# Shaping a nanobody against a cyanobacterial OmpA-like domain

The starting design is a 117-residue nanobody that rests its three binding loops, the CDRs, on a largely helical surface of an OmpA-like domain-containing protein from Cyanophyceae. All structures and effects here come from computation, not experiment.

Target sequence: MAKKIEENFNKYDIDTVVVVGQTDGQSVGNRVSNLDKTLEKSATGNLPISKLTPGSNADLGLIRALAVVKELQRIFADNNPVETLDAQKSFRAYSAGQLTLPNGTFAEPNPKPDAQRRRIEIRFTKTRKTITAE

Starting nanobody: QVQLVESGGGLVQAGGSLRLSCAASGITDYLYNMAWYRQDPGKQRALVARILFLDYLKYDDSVKGRFTISRDNAKNTVHLQMNSLKPEDTAVYYCNAEDLISEVNYWGQGTQVTVSS

A model of the two together, with the target as the first chain:
Amino acid sequence: MAKKIEENFNKYDIDTVVVVGQTDGQSVGNRVSNLDKTLEKSATGNLPISKLTPGSNADLGLIRALAVVKELQRIFADNNPVETLDAQKSFRAYSAGQLTLPNGTFAEPNPKPDAQRRRIEIRFTKTRKTITAE
Amino acid sequence: QVQLVESGGGLVQAGGSLRLSCAASGITDYLYNMAWYRQDPGKQRALVARILFLDYLKYDDSVKGRFTISRDNAKNTVHLQMNSLKPEDTAVYYCNAEDLISEVNYWGQGTQVTVSS
């Protein structure tokens, strides 16, 4: 699936690209997460992606999504001086971890490696009002 | 281990065409970019064309409209179609793969392109 992200921003009434990182069920092993100390630094360009260590599939999904966000930001910086697009405000990284199959349904526990489940999902959205209960 | 093997270089007259190919093996993740770089004697390697894992394309201004980068994911190959070649296009061309997570760059051995007047 090849799409021009810049074209979609200009053609449709959207303001946000959401990148969702997804994993298979294989454990990340005995690694200890460093994301509490590193994630924001990496997101702002002050630390390379390669310095992030996942402690779970949720962490790994987030690292993958962030790597994609940073690459998209680089593309916009190189190719598009349009002020209507703030690359940091227009891109968001999320993780679905090991919870979702490629068809969008819940993934039952399965530690077997599966390259089809290791993927990135990209969504084009419009920022909406948050309604807070409590 | 990742290995990149270039082919398709050679000698061609100005105005001619060449198609460079890069066969990649050992790539185990999908988050990688592929690119062609060139190196002139005594200079650093410079980007010619890049194709991202999302198939977004980037070209150096000097080759836009003449060169086309493409990727065949089923065969793990990347190609550079070089049309309307000029003597200034003479260089060693390198295939590159960039892993977006480890941030390691892999390089081929290079292939010589020579464009005669």
């Amino acid at each position: 699936m090849a799409k021009k992200i810049e074209e979609n921003f200009n053609k449709y009434d959207i303001d946000t690209v959401v990148v969702v990182g997804q994993t298979d069920g294989q454990s990340v092993g005995n690694r200890v997460s460093n994301l509490d100390k590193t994630l924001e630094k990496s997101a702002t360009g002050n630390l390379p992606i390669s310095k992030l260590t996942p402690g779970s599939n949720a962490d790994l999904g987030l690292i993958r999504a962030l790597a994609v966000v940073k690459e998209l930001q680089r593309i916009f910086a190189d190719n598009n001086p349009v002020e209507t697009l703030d690359a940091q405000k227009s891109f968001r990284a999320y993780s679905a971890g090991q919870l979702t199959l490629p068809n969008g349904t819940f993934a039952e526990p399965n530690p077997k490696p599966d390259a089809q489940r290791r993927r990135i999902e990209i969504r084009f959205t419009k920022t909406r009002k948050t309604i807070t209960a409590e | 281990q990742v290995q990149l093997v270039e082919s398709g270089g050679g000698l061609v007259q100005a105005g001619g065409s060449l198609r460079l190919s890069c066969a990649a093996s050992g790539i185990t993740d999908y988050l990688y970019n592929m690119a062609w770089y060139r190196q002139d004697p005594g200079k650093q390697r410079a980007l010619v064309a890049r194709i991202l894992f999302l198939d977004y394309l980037k070209y150096d201004d000097s080759v836009k409209g003449r060169f086309t980068i493409s990727r065949d994911n089923a065969k793990n190959t990347v190609h550079l179609q070089m049309n309307s070649l000029k003597p200034e296009d003479t260089a060693v061309y390198y295939c590159n793969a960039e892993d977006l997570i480890s941030e390691v760059n892999y390089w081929g051995q290079g292939t010589q392109v020579t464009v005669s007047s």

Numbering runs sequentially along each chain, without an antibody scheme. In CDR1, Tyr30 lies against target residues Arg118 to Ile120, Leu31 meets Arg64, and Asn33 hydrogen-bonds to Glu71. CDR2 covers the target's hydrophobic Val68, Leu72, Ile75 and Ile122. In CDR3, Ile101 contacts target Ile63 and Arg64, while Glu103 lies along Pro48 to Ser50. This is our initial working design.

## Y30W, L31W and E103Y

What happens with larger aromatics in CDR1 and CDR3? The variant scores far below the working design. No reliable pose emerges, so we cannot tell which change is responsible. Losing Glu103's hydrogen bonds to target Ile49 and Ser50 may contribute.

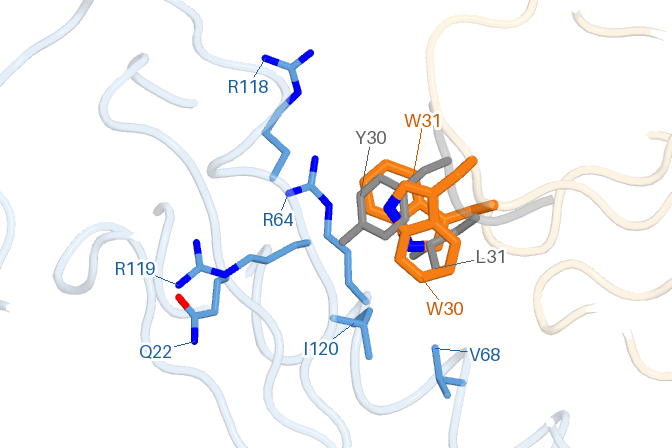
Y30W and L31W near Arg64 and Arg118 to Ile120, with old side chains gray, new ones orange and target residues blue. Throughout, dashed lines are the polar contacts of just the one model drawn; some don't hold up in repeat predictions, and the text doesn't count them.

## L52V, D55V and Y56N

How does CDR2 respond to these three changes? Predicted binding is reduced. Val52 still meets target Ile75, and Val55 only grazes Met1. Asn56 contacts Met1 and hydrogen-bonds to the Ala2 backbone, but leaves Ile75, perhaps a poor trade for the tyrosine's packing.

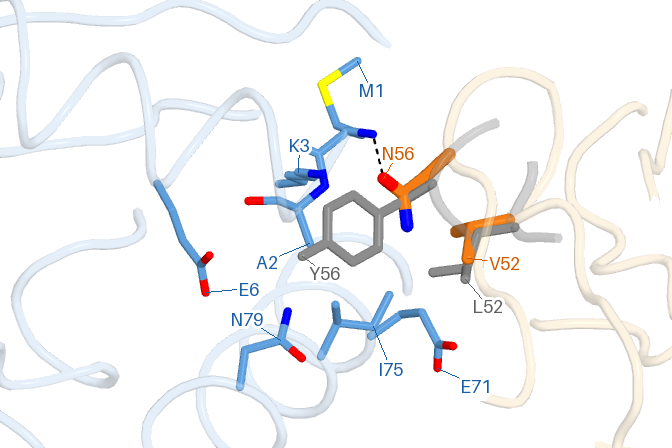
Y56N and L52V beside target Met1, Ala2 and Ile75.

## R50Q

Does the charge at nanobody position 50 matter? Predicted binding is essentially unchanged. Neither arginine nor glutamine holds a steady contact, and although Lys58 gains a salt bridge to target Asp78, we keep the starting design.

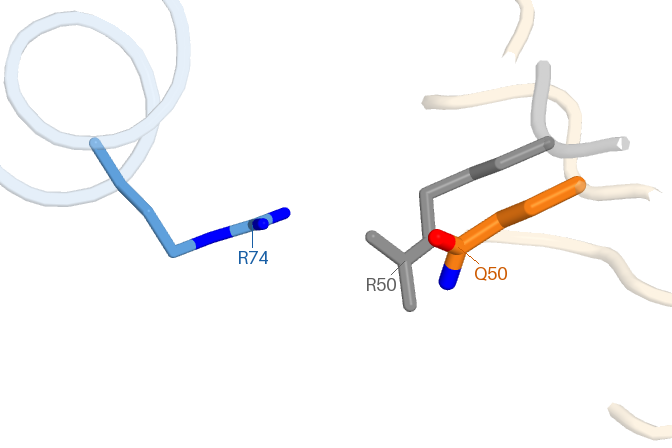
R50Q near target Arg74.

## D29S, I101L and E103G

What if we remove two acids and swap isoleucine for leucine? The modelled interaction gets weaker. Ser29 loses a faint contact with target Arg64. Leu101 keeps Arg64 and makes a backbone hydrogen bond with Ser50, but glycine surrenders all of Glu103's contacts.

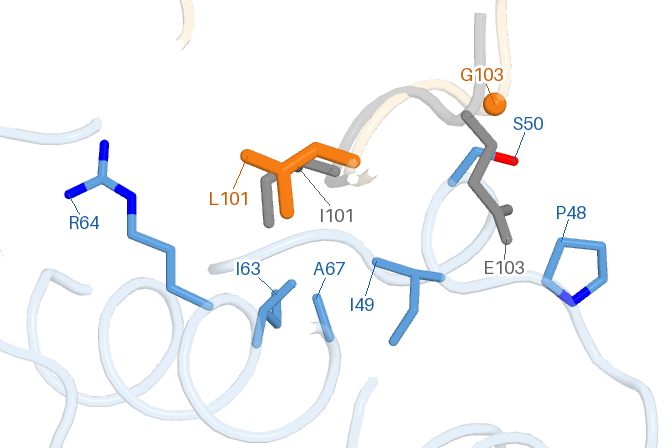
I101L and E103G by target Pro48 to Ser50 and Arg64.

## D55G, I101L and E103G

And the same CDR3 pair with glycine at 55? This variant also scores below the working design. Position 55 has no steady contact either way, Glu103's bonds vanish again, and Phe53 leaves target Val68. The shared pair is suspect, but its members are not separated here.

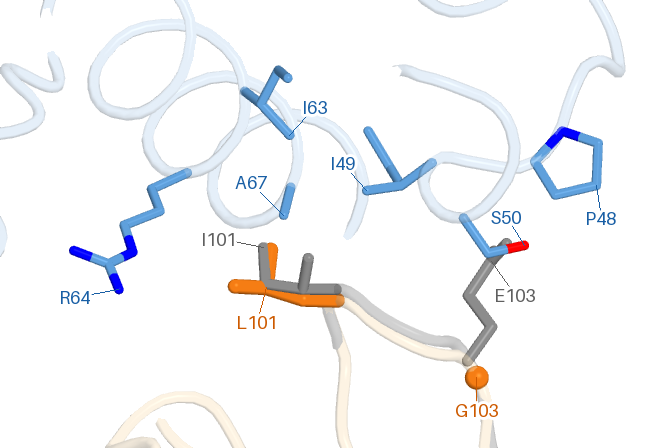
I101L and E103G near target Ile49, Ser50, Ile63 and Arg64.

## D29Y, L100S and S102T

Are residues at the fringe of the interface free to vary? This combination is computed to be strongly unfavorable, and yields no dependable pose. Asp29 had only brushed target Arg64, Leu100 the region around Glu71, and Ser102 the target's Ser50. Such light contacts do not explain the loss.

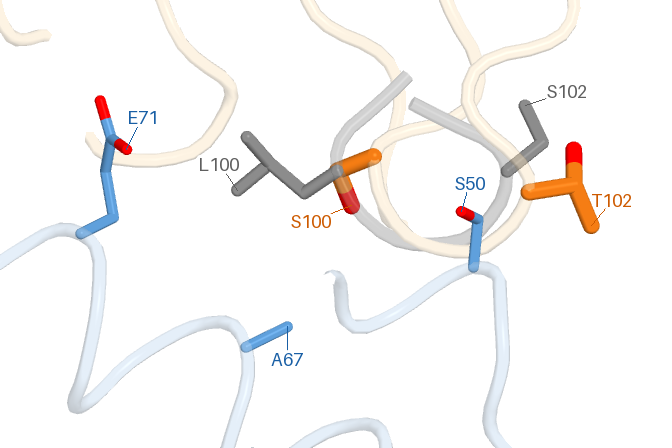
L100S and S102T near target Ser50, Ala67 and Glu71.

## Y30D

What does a small acid do in place of a CDR1 tyrosine? Predicted binding is improved. Tyr30's packing and its hydrogen bond to the target's Arg119 backbone disappear, and Asp30 merely skims Arg64 and Arg118. Elsewhere, Phe53 gains contact with target Glu71. A negative charge probably suits these arginines better than a ring does. Y30D enters the working design.

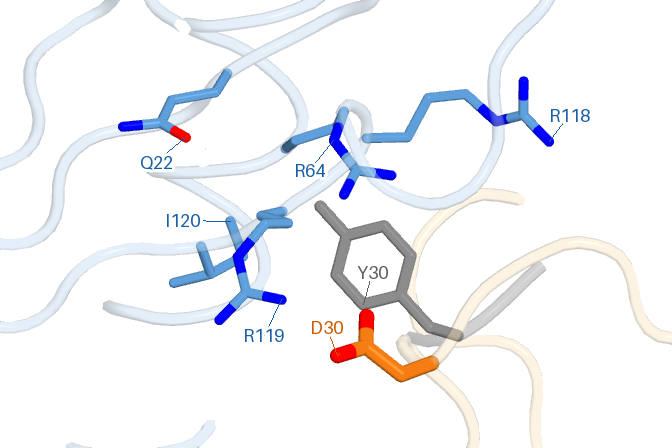
Y30D among target Arg64, Arg118, Arg119 and Ile120.

## D30Y, Y56W and E98D

Suppose the tyrosine returns, with two other changes? The modelled interaction weakens. Tyr30 recovers its contacts and Trp56 reaches target Ile5 and Leu72, but Asp98 loses a slight touch on Arg74, and Thr28 loses its backbone hydrogen bond to Arg118. The result fits a preference for Asp30 without isolating it.

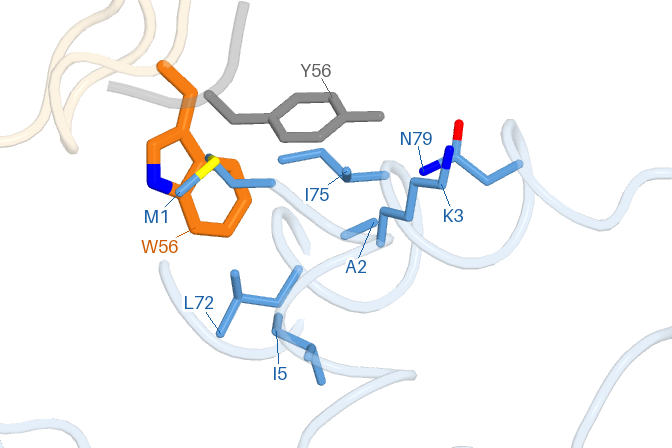
Y56W near target Met1, Ile5, Leu72 and Ile75.

## L100F

What does a ring do at position 100 in CDR3? It scores far below the working design. Where leucine rested on target Glu71, phenylalanine also covers Ala67 and Val68. Phe53 and Ile101 gain contacts too, but Thr28, Leu31 and Leu54 lose theirs with target Arg118, Arg64 and Ile122, respectively. The ring may be levering the other loops out of place.

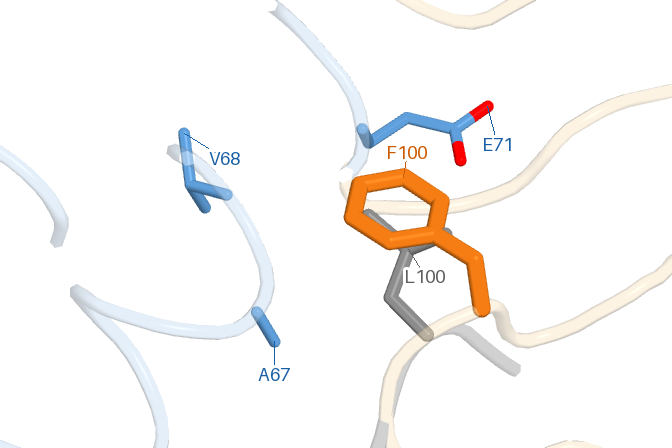
L100F against target Ala67, Val68 and Glu71.

## L31Q, R50Y and Y56F

How about a polar residue at 31 and new rings in CDR2? Predicted binding is sharply reduced, with no trustworthy pose. The changes remove Arg50's like charge near target Arg74, but also replace Leu31, which lay on Arg64, and strip Tyr56 of its hydroxyl. We cannot apportion the effect.

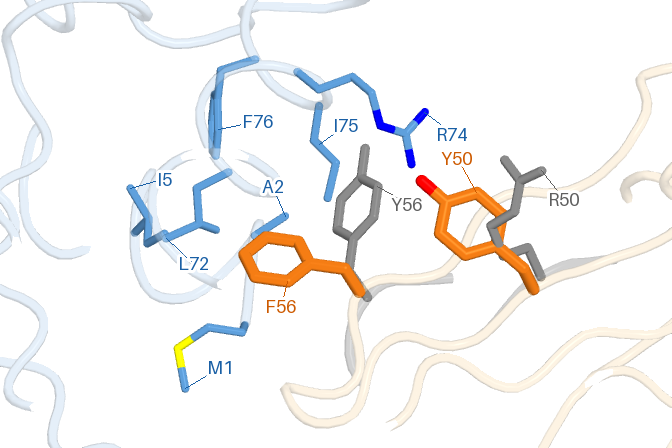
Y56F and R50Y near target Ile5, Arg74 and Ile75.

## E103G

What does glycine at 103 do by itself? The change is computed to be unfavorable. Glu103 packed along target Pro48 to Ser50 and hydrogen-bonded to Ser50 and the backbone there. Glycine has no side chain to do this, and Leu54's new contact with Met1 apparently cannot compensate.

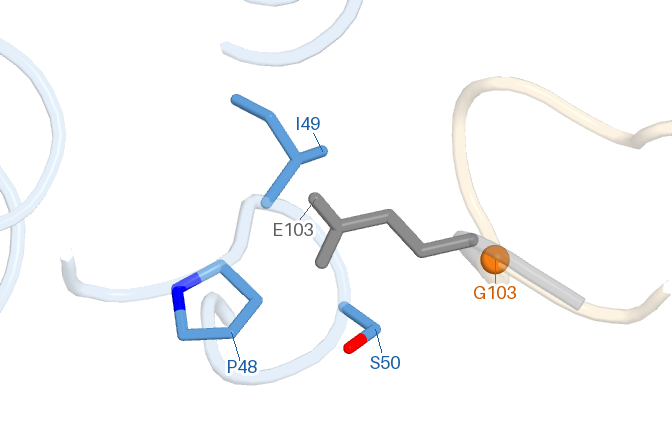
E103G beside target Pro48, Ile49 and Ser50.

## F53I, L57T and I101L

How does I101L fare with two CDR2 changes instead? The modelled interaction gets stronger. Ile53 retains target Val68 and Glu71 and adds Leu72, so a branched side chain may fit this helix better. Thr57 makes no steady contact, and Leu101 reproduces isoleucine's contacts. No change can claim sole credit, and we carry all three forward.

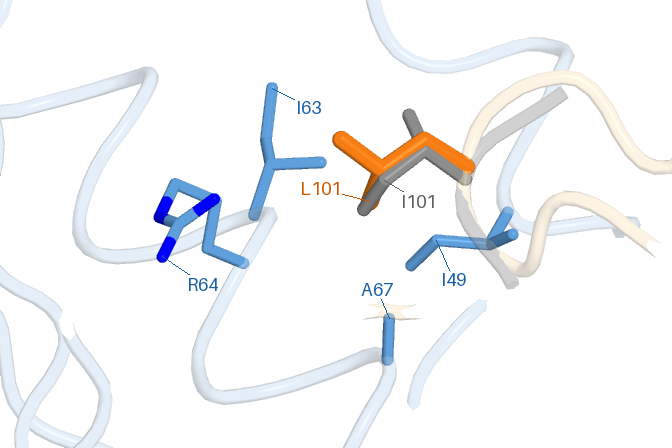
I101L near target Ile63 and Arg64.

## D29I, D55N and L100W

Now what if two aspartates go and tryptophan takes position 100? The variant scores far lower, and its placement is uncertain. Asp29 had by now formed a salt bridge with target Arg64, which isoleucine cannot make, and Asp55 had rested on Met1. Tryptophan may also repeat phenylalanine's problem at 100.

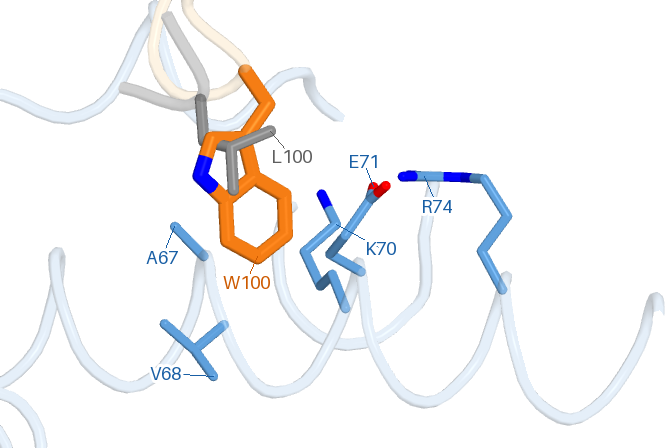
L100W near target Ala67, Val68 and Glu71, with the variant laid onto the earlier design's pose.

## D29E, L52S and L54M

What follows from lengthening the acid at 29 and replacing two CDR2 leucines? This variant scores above the working design. Glu29 preserves the salt bridge to target Arg64. Ser52 trades packing on Ile75 for hydrogen bonds to Glu71 and Arg74, while Met54 moves from Met1, Leu72 and Ile122 to Ile5. Tyr56 gains target Phe76 and Glu6, hydrogen-bonding to the latter. The gain may come from this resettling of CDR2, and all three changes are kept.

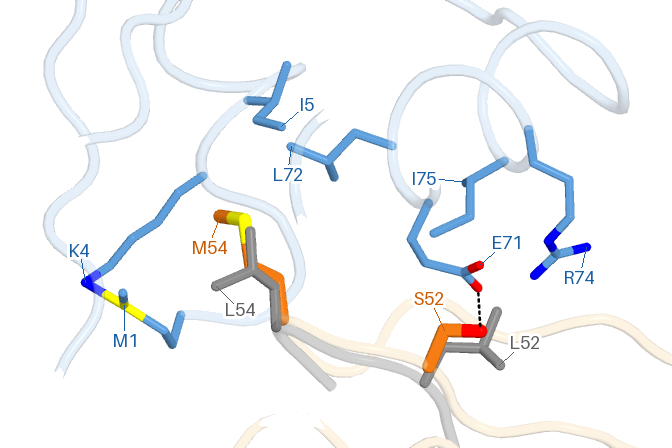
L54M and L52S near target Ile5, Glu71, Arg74 and Ile75.

## S52T, M54L and Y56L

How sensitive is CDR2 to these three changes? The modelled interaction gets much weaker. Thr52 rests on target Ile75 without serine's hydrogen bonds, and Leu54 resumes its former contacts. Leu56 loses Ile5, Glu6 and Phe76, while Ile53 slips off Glu71 and Leu72. The loop's arrangement seems to come undone as a whole.

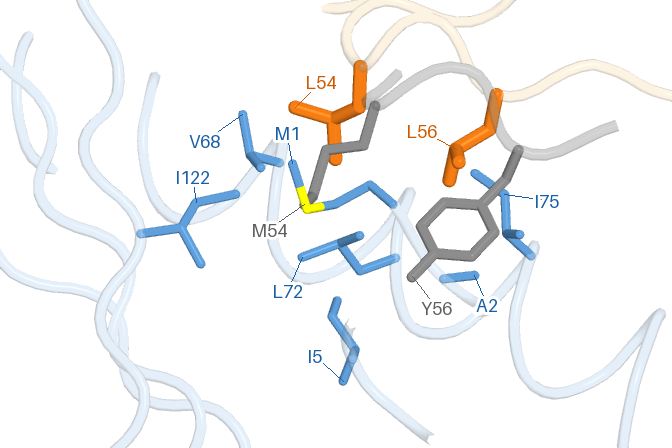
Y56L and M54L near target Met1, Leu72, Ile75 and Ile122.

## E29Y

Can tyrosine stand in for the acid at 29? Predicted binding is reduced. The salt bridge to target Arg64 goes, and the ring finds no steady partner. Tyr56 also loses target Glu6 and Phe76, suggesting that this CDR1 anchor helps position CDR2.

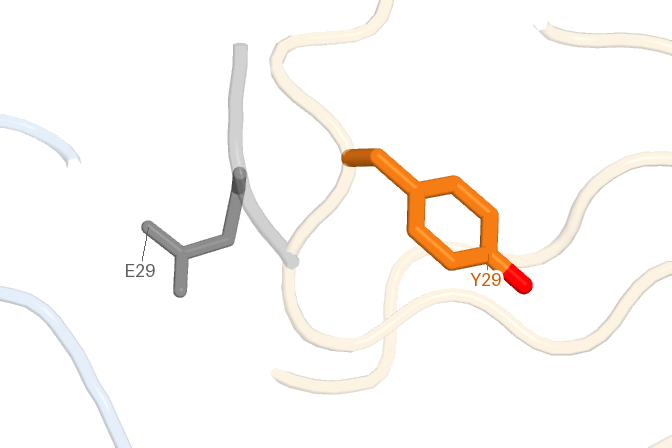
E29Y, with the old binder laid onto the new pose and no target residue close enough to draw.

## E29D, R50D and S52R

What if we shorten that acid and rearrange CDR2's charges? Predicted binding stays about the same, so the working design stands. Asp29 maintains the bridge to target Arg64. Arg52 packs on Ile75 in place of serine's hydrogen bonds, while Asp50 removes the like charge near Arg74. These effects may cancel.

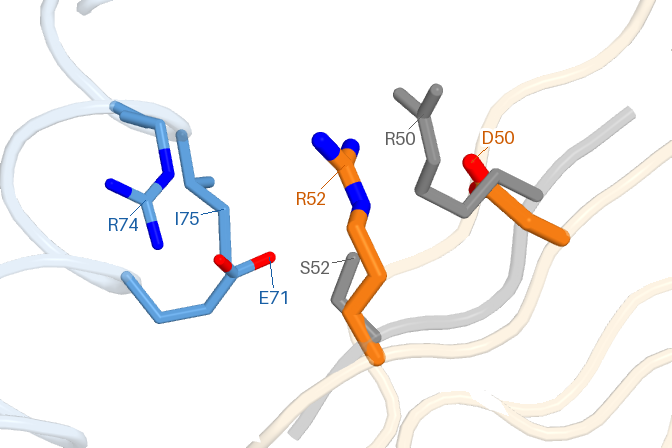
S52R and R50D near target Glu71, Arg74 and Ile75.

## The resulting design

The best design carries D29E, Y30D, L52S, F53I, L54M, L57T and I101L. It scores far above the start, and its interface is predicted with confidence.

Final nanobody: QVQLVESGGGLVQAGGSLRLSCAASGITEDLYNMAWYRQDPGKQRALVARISIMDYTKYDDSVKGRFTISRDNAKNTVHLQMNSLKPEDTAVYYCNAEDLLSEVNYWGQGTQVTVSS

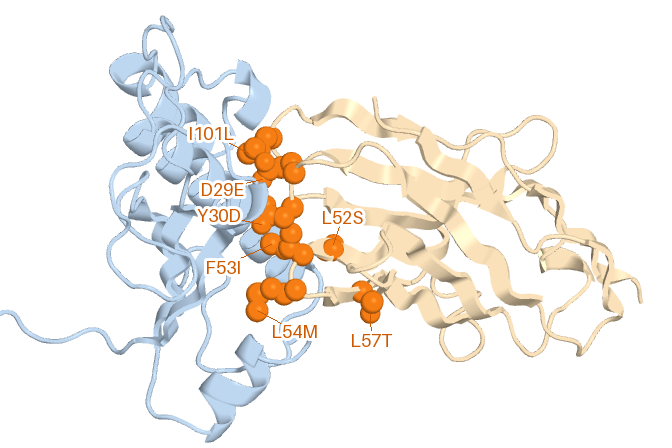
The whole complex, with the target pale blue, the nanobody pale orange and side chains that differ from the start as orange spheres.

## What this target wants

The predictions favor acids at nanobody positions 29 and 30, both of which end up salt-bridged to target Arg64. Either aspartate or glutamate serves at 29. Alongside them, Leu31 packs on the target and Asn33 hydrogen-bonds to its Glu71.

In CDR2, the favored combination puts aliphatic Ile53 on target Val68 and Leu72, flexible Met54 on Ile5, and Tyr56 against Ile75 and Phe76 with a hydrogen bond to Glu6. Small, polar Ser52 bonds to target Glu71 and Arg74, though it appears replaceable in some combinations. Lys58 pairs with target Asp78.

In CDR3, the predictions favor leucines at 100 and 101, on target Glu71 and on Ile63 and Arg64 respectively, with Glu103 hydrogen-bonded along Ile49 and Ser50. They argue against tyrosine at 29 or 30, a bulky ring at 100, and glycine at 103. On this surface, extra packing at one position can cost more than it brings if the other loops lose their hold.